The target is a DUF4440 domain-containing protein from bacteria; DUF stands for "domain of unknown function". The binder is a nanobody, a single antibody domain that reaches its target mainly through three loops, CDR1, CDR2 and CDR3. In both chains, residues are numbered straight along the sequence shown, not by an antibody scheme.

Target sequence: MTVFDQLRRLEPIFHTPAFGRTLDDFARRMTDDYWEVGASGTRYGRAEILAHLAASPPVDAGQAGWALSEAGIAELGGGTYLFTYALTQGGRRTRRATLWVRAGDDWQIRYHQGTLCGRASSSQL

Starting nanobody: QVQLQESGGGLVQAGGSLRLSCAASGNTERLKAMGWYRQAPGKEREFVAAITRGLITQYADSVKGRFTISRDNAKNTVYLQMNSLKPEDTAVYYCASLYEEYWGQGTQVTVSS

A model of the two together, with the target as the first chain:
Amino acid sequence: MTVFDQLRRLEPIFHTPAFGRTLDDFARRMTDDYWEVGASGTRYGRAEILAHLAASPPVDAGQAGWALSEAGIAELGGGTYLFTYALTQGGRRTRRATLWVRAGDDWQIRYHQGTLCGRASSSQL
Amino acid sequence: QVQLQESGGGLVQAGGSLRLSCAASGNTERLKAMGWYRQAPGKEREFVAAITRGLITQYADSVKGRFTISRDNAKNTVYLQMNSLKPEDTAVYYCASLYEEYWGQGTQVTVSS
Repeated sequence: MTVFDQLRRLEPIFHTPAFGRTLDDFARRMTDDYWEVGASGTRYGRAEILAHLAASPPVDAGQAGWALSEAGIAELGGGTYLFTYALTQGGRRTRRATLWVRAGDDWQIRYHQGTLCGRASSSQL
Repeated sequence: QVQLQESGGGLVQAGGSLRLSCAASGNTERLKAMGWYRQAPGKEREFVAAITRGLITQYADSVKGRFTISRDNAKNTVYLQMNSLKPEDTAVYYCASLYEEYWGQGTQVTVSS
């Protein structure tokens, strides 16, 4: 199984069974210095994200009908990979970037960024 | 609507303690998690600590071991016990609800050297 296939099964982060289901699972998936930028531009550190996850468990992306498209991968060296994609959540479209690092035979996230796309034009209907 | 009211701020010497309170009123049944943020002059607002209705806690690294967040669900009140205070803890402290994005007006904490 390619690195792309491995990471694709983990994305979107927090929202797939392979990524994890419990707060402890999520904490093990994140490096100690993990941080992210939400689609609004807000910066979140590891502890704040874990607080949000504890307060409201994430929905399953497949069950929610989210669509992941335009996925790409780049090897950055030292076991670090950039995984990029577009995510459609109902009428909301974002572009996502995740920095993944190897952790033994498994993976951790080091950084994630979402960027809100413009609204899709009616020509796409 | 929910209103959040902080209290307990003030001036304290380095090494001292303060206890902040945040009373929530209004339609509070929907609040899943509450917490504290702080903003020092010239800096961005930063996360301090949060507690869920189920009493799961999370802390920023800078305050772990010194600050303790707690919650009385019957009183809809969240507390922040701040021990071993440092001048770097000087900020306006805001109570907030994490998901619903309600914010208090803030309470000043000043730690003198």

The site is a helical stretch of the target running from A47 to A55, with S56 just beyond it. Much of it is small and greasy: A47, L50, A51, A54 and A55. Polar character comes from E48, which is negatively charged, and from H52 and S56. In the starting model, the binder's K32 (CDR1) sat against A55 and hydrogen-bonded to S56. Its framework residues Y37 and F47 covered E48, with F47 also reaching A47. From CDR2, T52, I56 and Q58 lay over the alanines and L50, while L98 and Y99 in CDR3 covered A51, H52, A55 and S56.

None of what follows has been tested at the bench: the structures and the outcomes alike are computed predictions.

The first step paired two CDR3 substitutions, L98->H and Y99->S. If we introduce both, what we see is much looser predicted binding, so neither was kept. L98 had rested on A51 and H52, while Y99 had touched H52, A55 and S56 and hydrogen-bonded to the backbone of H52. The model could not settle on an interface for the variant. A likely reason is that both replacements are more polar or smaller, giving up greasy surface.

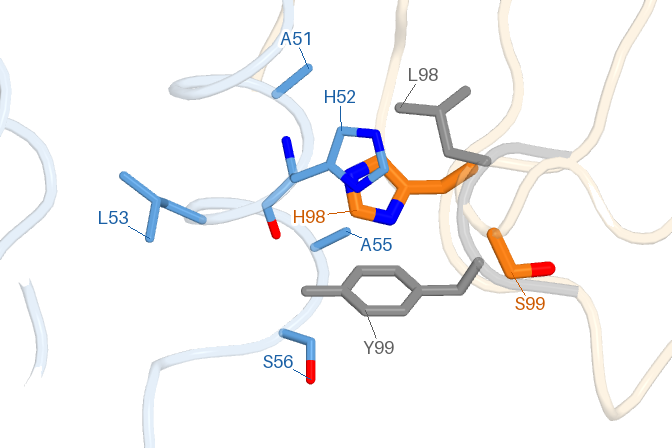
L98->H and Y99->S, with the variant laid onto the earlier design's pose, near target residues A51, H52, L53, A55 and S56. In every panel, a dashed line is a polar contact in that particular model; the description keeps to bonds found in a majority of the models.

The next step combined E29->S in CDR1 with Q58->M in CDR2. The E29->S, Q58->M variant was a keeper, predicted to bind the target better, and both substitutions were carried forward. Residue 29 had no steady contact before or after. Q58 had lain against A47, L50 and A51; M58 kept the last two and exchanged A47 for L23, a leucine on a neighboring helix. Methionine's greasy chain probably suits leucines and alanines better than glutamine's polar amide, though the pair was never separated.

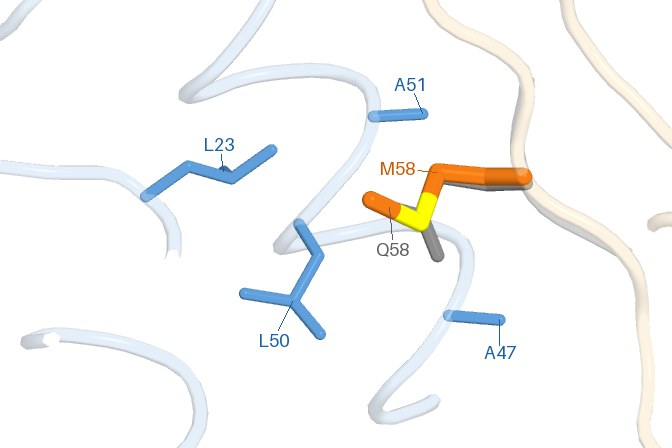
Q58->M beside target residues L23, A47, L50 and A51.

Then came K32->H and A33->D in CDR1, with I56->V in CDR2. Carrying all three, the binder was probably a much weaker binder than the running best, according to the model, and they were dropped. K32 and A33 had made only light contact around A55, and I56 had covered A54. No reliable interface emerged for the variant. Placing a charged aspartate by an alanine is a plausible cost, but the trio can't be untangled.

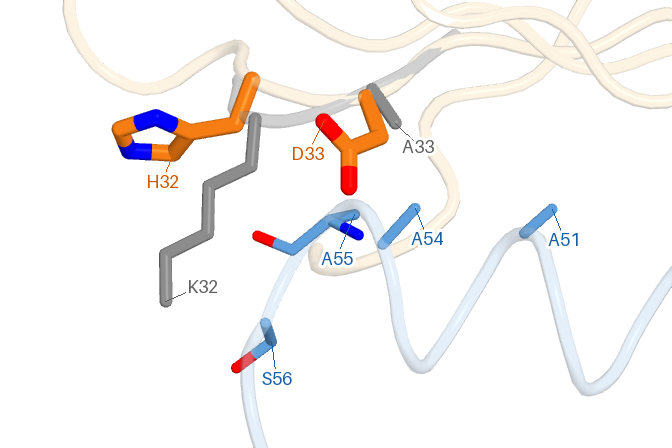
A33->D and K32->H, with the variant laid onto the earlier design's pose, near target residues A51, A54, A55 and S56.

The following step put phenylalanine at two neighboring CDR3 positions, L98->F and Y99->F. The variant was predicted to be affinity-lowering, and the running best stood. Yet F98 still lay on H52, as L98 had, and F99 kept H52 and S56 while adding A55. The contacts don't explain the loss. They do show that greasy, aromatic coverage of this patch isn't enough by itself.

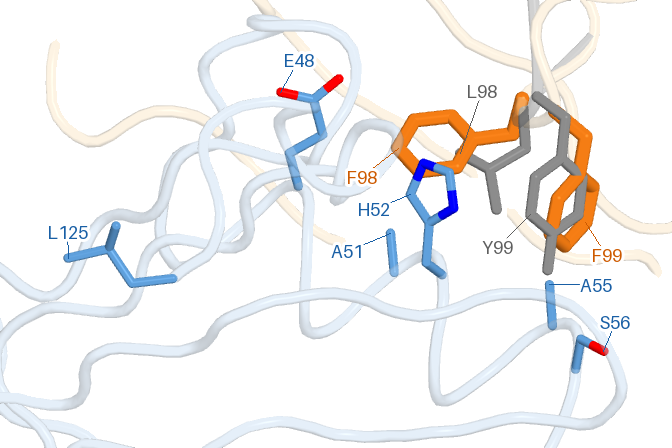
Y99->F and L98->F near target residues E48, A51, H52, A55, S56 and L125.

Next, K32->W in CDR1 was tried with M58->K in CDR2. With both on the binder, predicted affinity decreased sharply relative to the running best, and neither was carried forward. K32 had only brushed A55 and S56, whereas M58 had covered L23, L50 and A51. The variant's interface could not be modelled with confidence. Lysine's charge is probably a poor match for that greasy pocket, although the bulky tryptophan may share the blame.

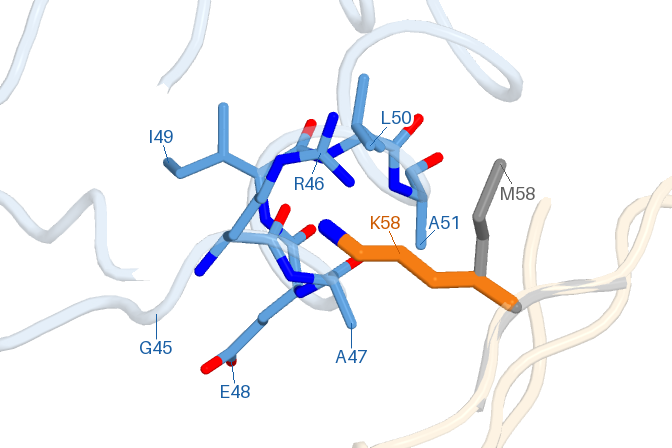
M58->K, with the variant laid onto the earlier design's pose, near target residues G45, R46, A47, E48, I49, L50 and A51.

Two small CDR2 substitutions followed, A50->S and I56->L. If we introduce them, what we see is much looser binding in the prediction, so the running best was unchanged. A50 had lightly touched A51, and I56 had rested on A54. Afterwards the model gave no dependable placement. Both changes are modest in size, so the old contacts offer no clear reason for so large a drop.

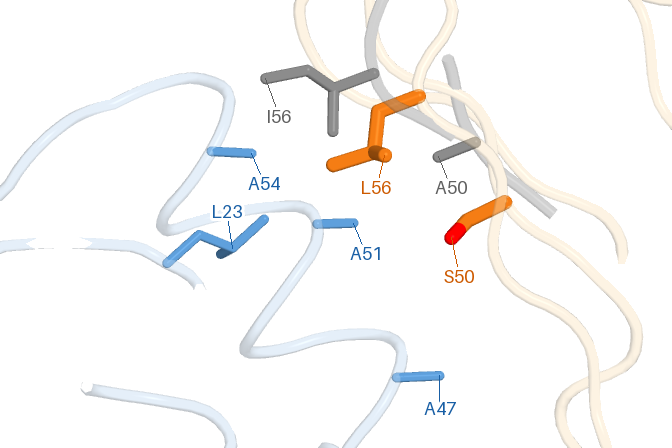
I56->L and A50->S near target residues L23, A47, A51 and A54.

I56->L returned in the next step, this time with L98->H in CDR3. The I56->L, L98->H variant was a drop, predicted to bind the target far worse, and it was set aside. I56 had covered A54 and L98 had lain on H52; neither replacement had a trustworthy position in the model. Histidine is more polar than leucine, which may weaken the greasy contact, but here too the two substitutions came together.

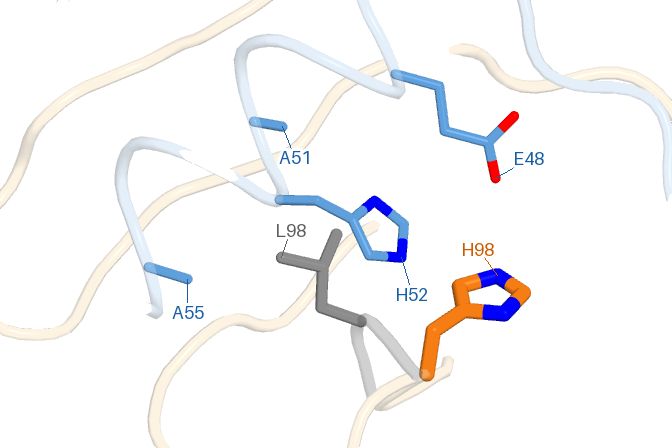
L98->H, with the variant laid onto the earlier design's pose, near target residues E48, A51, H52 and A55.

The next step changed three contact residues: I56->T and M58->I in CDR2, and L98->R in CDR3. Carrying them, the binder was probably a much weaker binder than the running best, by the model's estimate, and all three were discarded. The originals had covered A54, the L23, L50 and A51 patch, and H52 respectively. The variant's interface was left unresolved. Putting polar threonine and charged arginine in place of greasy side chains plausibly hurt, with no way to apportion the damage.

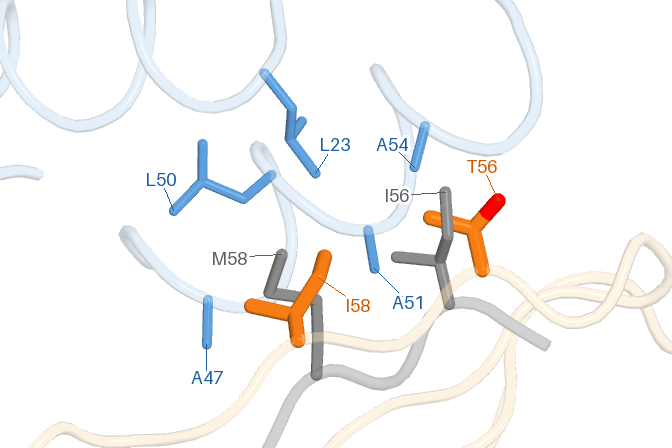
M58->I and I56->T near target residues L23, A47, L50, A51 and A54.

L98->T and E100->K, both in CDR3, came next. The variant was predicted to be strongly affinity-lowering and was not kept. That is striking, because K100 gained a salt bridge with E48, a hydrogen bond to the backbone of R43 and contact with Y44, where E100 had held nothing steadily. At 98, however, leucine's packing on H52 gave way to a hydrogen bond from the threonine's own backbone. The lost greasy surface may have outweighed the new polar contacts.

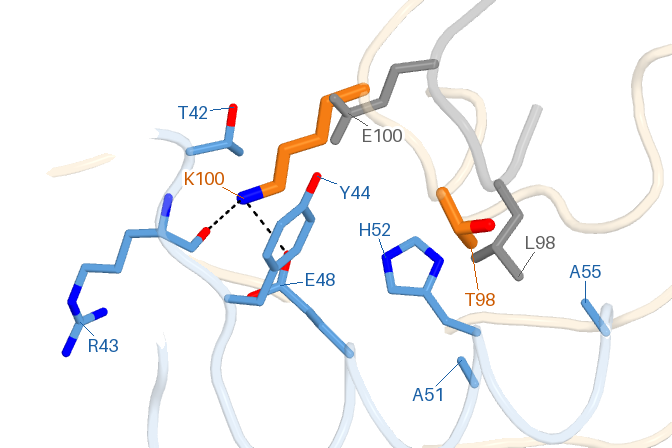
E100->K and L98->T near target residues T42, R43, Y44, E48, A51, H52 and A55.

The following step joined A33->V in CDR1 with T57->P and Y59->V in CDR2. With all three on the binder, predicted affinity increased relative to the running best, and all were carried forward. A33 had barely reached A55; V33 covered both A54 and A55. P57 made no steady contact, and V59 only grazed A47, as Y59 had. Elsewhere F47 gained A51 and M58 regained A47, while T52 and I56 lost their hold on the alanines. Valine's extra greasy bulk is a reasonable explanation, but the credit belongs to the set.

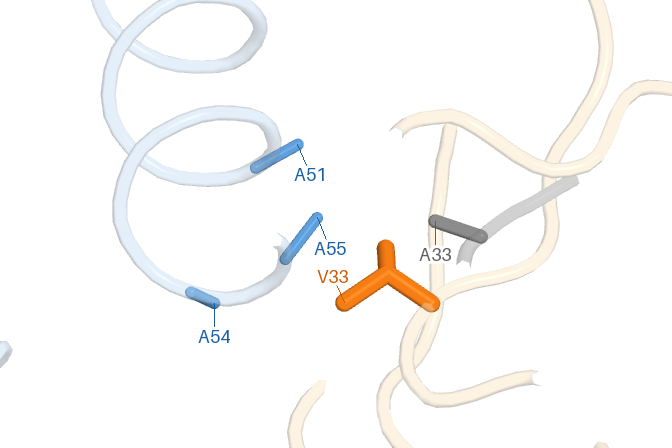
A33->V near target residues A51, A54 and A55.

Next, M58->Q in CDR2 was paired with Y99->F in CDR3. If we introduce both, what we see is much looser predicted binding, and they were dropped. Q58 still touched A47, L50 and A51, just as M58 had. The binder shifted on the target, though: F99 left A55 and S56 for Y44 and H52, and V33 moved off A54 and A55 onto A51. Glutamine's polarity may suit the greasy patch less well, but the shift blurs any single cause.

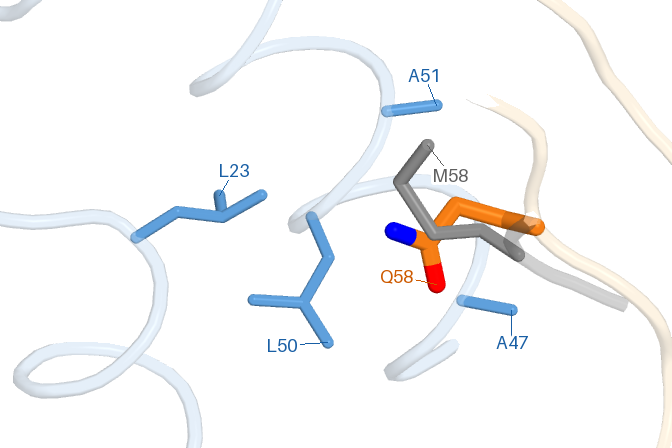
M58->Q near target residues L23, A47, L50 and A51.

Two branched side chains were then placed in CDR3, L98->V and Y99->I. The L98->V, Y99->I variant was a drop, predicted to bind the target far worse, so the running best remained. L98 had rested on A51 and H52, but the shorter V98 reached nothing steadily. Y99 had covered A55 and S56, while I99 only skimmed H52. Valine is greasy too, so the likely problem at 98 is reach rather than polarity.

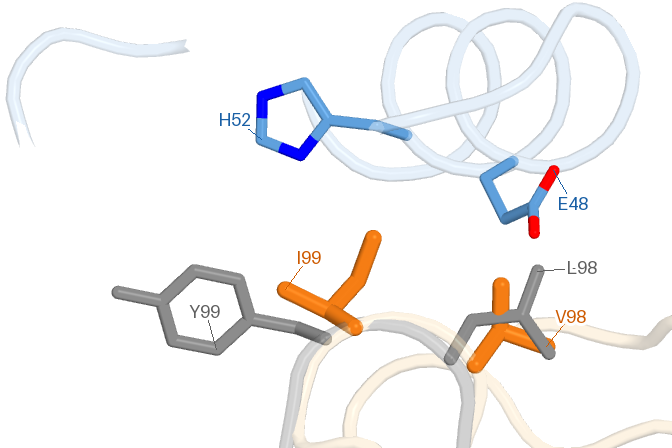
Y99->I and L98->V, with the old binder laid onto the new pose, near target residues E48 and H52.

The next step tried L98->R with Y99->A, again in CDR3. Carrying this pair, the binder was probably a much weaker binder than the running best, as the model had it, and neither was adopted. The originals' cover over A51, H52, A55 and S56 was replaced by no interface the model could trust. A charged arginine in leucine's greasy spot is a plausible fault, as is the small alanine beside it.

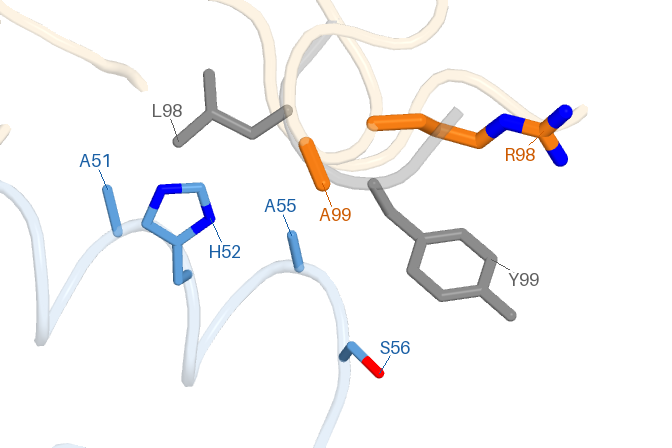
L98->R and Y99->A, with the variant laid onto the earlier design's pose, near target residues A51, H52, A55 and S56.

L98->A and Y99->P followed at the same two positions. The variant was predicted to be strongly affinity-lowering and was left behind. A98 lost A51 and H52, keeping only a faint touch on A55. P99 still lay on A55 but no longer on S56. Alanine is probably too small to fill leucine's place, though the proline was changed in alongside it.

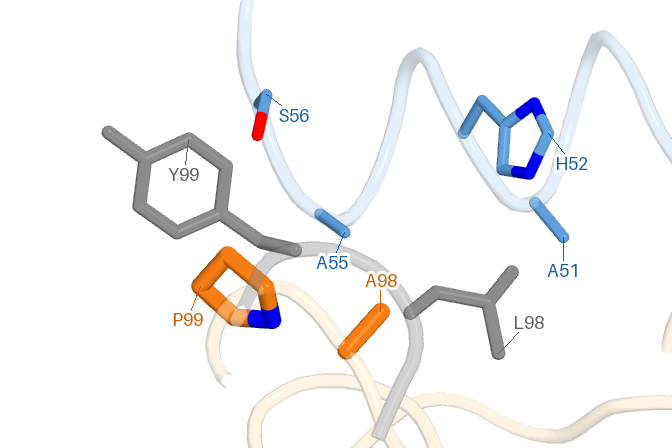
L98->A and Y99->P near target residues A51, H52, A55 and S56.

One substitution in each loop came next: V33->K in CDR1, T52->Y in CDR2 and L98->S in CDR3. With the three on the binder, predicted affinity decreased sharply relative to the running best, and none was carried forward. V33 had covered A54 and A55, T52 had grazed A54, and L98 had held A51 and H52. No firm interface was predicted afterwards. Charged lysine and small, polar serine both replaced greasy side chains facing alanines, which is a likely drawback.

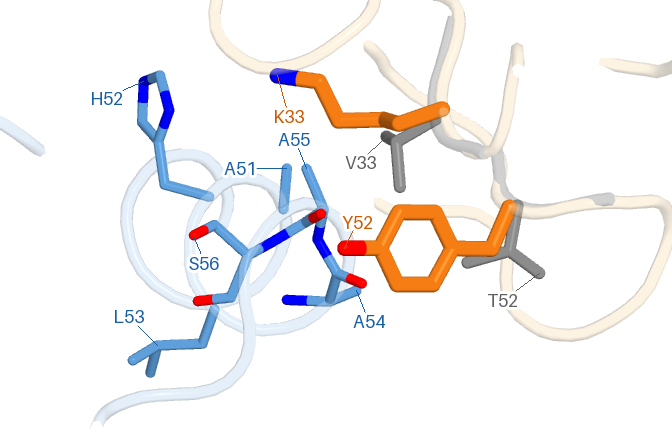
V33->K and T52->Y, with the variant laid onto the earlier design's pose, near target residues A51, H52, L53, A54, A55 and S56.

The next step combined M58->F in CDR2 with Y99->D in CDR3. If we introduce both, what we see is tighter binding in the prediction, and both became part of the running best. F58 kept A47, L50 and A51 and added L23 and A54. D99, by contrast, merely brushed A55, where Y99 had covered A55 and S56. The broad, greasy aromatic ring probably helped at 58; what aspartate contributed can't be told from this pair.

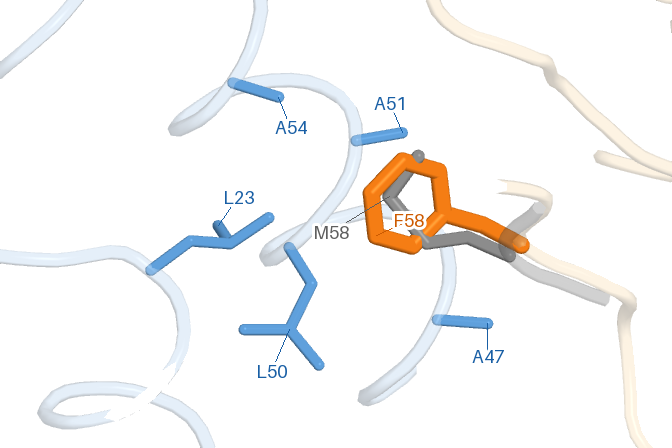
M58->F near target residues L23, A47, L50, A51 and A54.

Then K32->V in CDR1, F58->G in CDR2 and D99->R in CDR3 were changed together. The K32->V, F58->G, D99->R variant was a drop, predicted to bind the target far worse, and it was rejected. K32 had been hydrogen-bonding through its side chain to the backbone of A55, which valine cannot do. F58 had spanned the greasy patch, and glycine has no side chain to cover it. Either loss could matter, and the model found no convincing interface to help separate them.

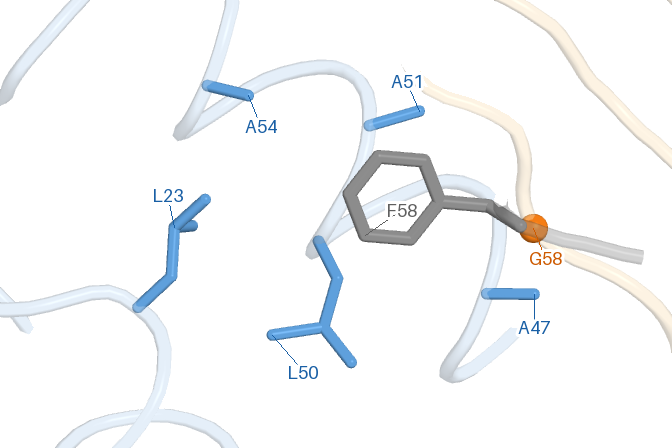
F58->G near target residues L23, A47, L50, A51 and A54.

The next step was F58->Y in CDR2 with D99->P in CDR3. Carrying them, the binder was probably no different a binder from the running best, in the model's view, so they were not carried forward. Y58 kept A47, L50, A51 and A54 but lost L23. P99 only grazed H52, A55 and S56. Elsewhere E100 gained a hydrogen bond to H52 while sitting near the like-charged E48, and K32 lost its bond to A55. Gains and losses of this kind fit an even result.

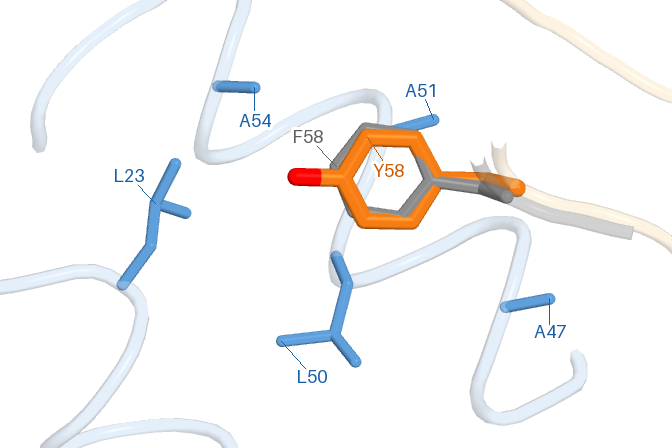
F58->Y near target residues L23, A47, L50, A51 and A54.

The overall best was therefore the design that took on F58 and D99, which also carried S29, V33, P57 and V59. It was predicted to bind far better than the starting nanobody.

Final design: QVQLQESGGGLVQAGGSLRLSCAASGNTSRLKVMGWYRQAPGKEREFVAAITRGLIPFVADSVKGRFTISRDNAKNTVYLQMNSLKPEDTAVYYCASLDEEYWGQGTQVTVSS

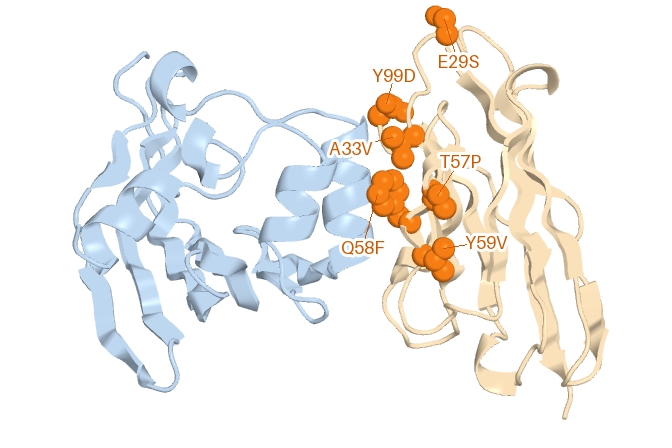
The whole final complex, with the target in pale blue, the binder in pale orange and the side chains that differ from the start as orange spheres.

What this target wants, as far as the predictions favor anything, is a greasy surface laid over its alanine-rich helix. Binder position 58 matters most visibly. Methionine and then phenylalanine came with gains, and tyrosine held level, while lysine, isoleucine, glycine and a return to glutamine all came with large losses. A broad, flat, mostly greasy side chain seems to suit L23, A47, L50, A51 and A54.

Position 98 favored leucine. Every replacement tried there, whether polar, charged, smaller or aromatic, came with a predicted loss, though always beside another substitution. Position 33 appears to want a modest greasy side chain such as valine against A54 and A55; aspartate and lysine there both came with large losses. At 32, lysine is worth keeping for its hydrogen bond to the backbone of A55, since histidine, tryptophan and valine all fared badly in company.

Position 99 is less clear. Aspartate arrived with a gain and proline once held level, but proline also appeared in a losing pair, so neighbors matter. I56 is uncertain too: its replacements all came with losses, yet its own contact faded in the better designs. Y37 and F47, which hold E48 and the nearby alanines, were never varied, so keeping them is the cautious choice. The main things to avoid are charged or undersized side chains facing the alanines, and trading L98's greasy contact for new polar bonds at the edge.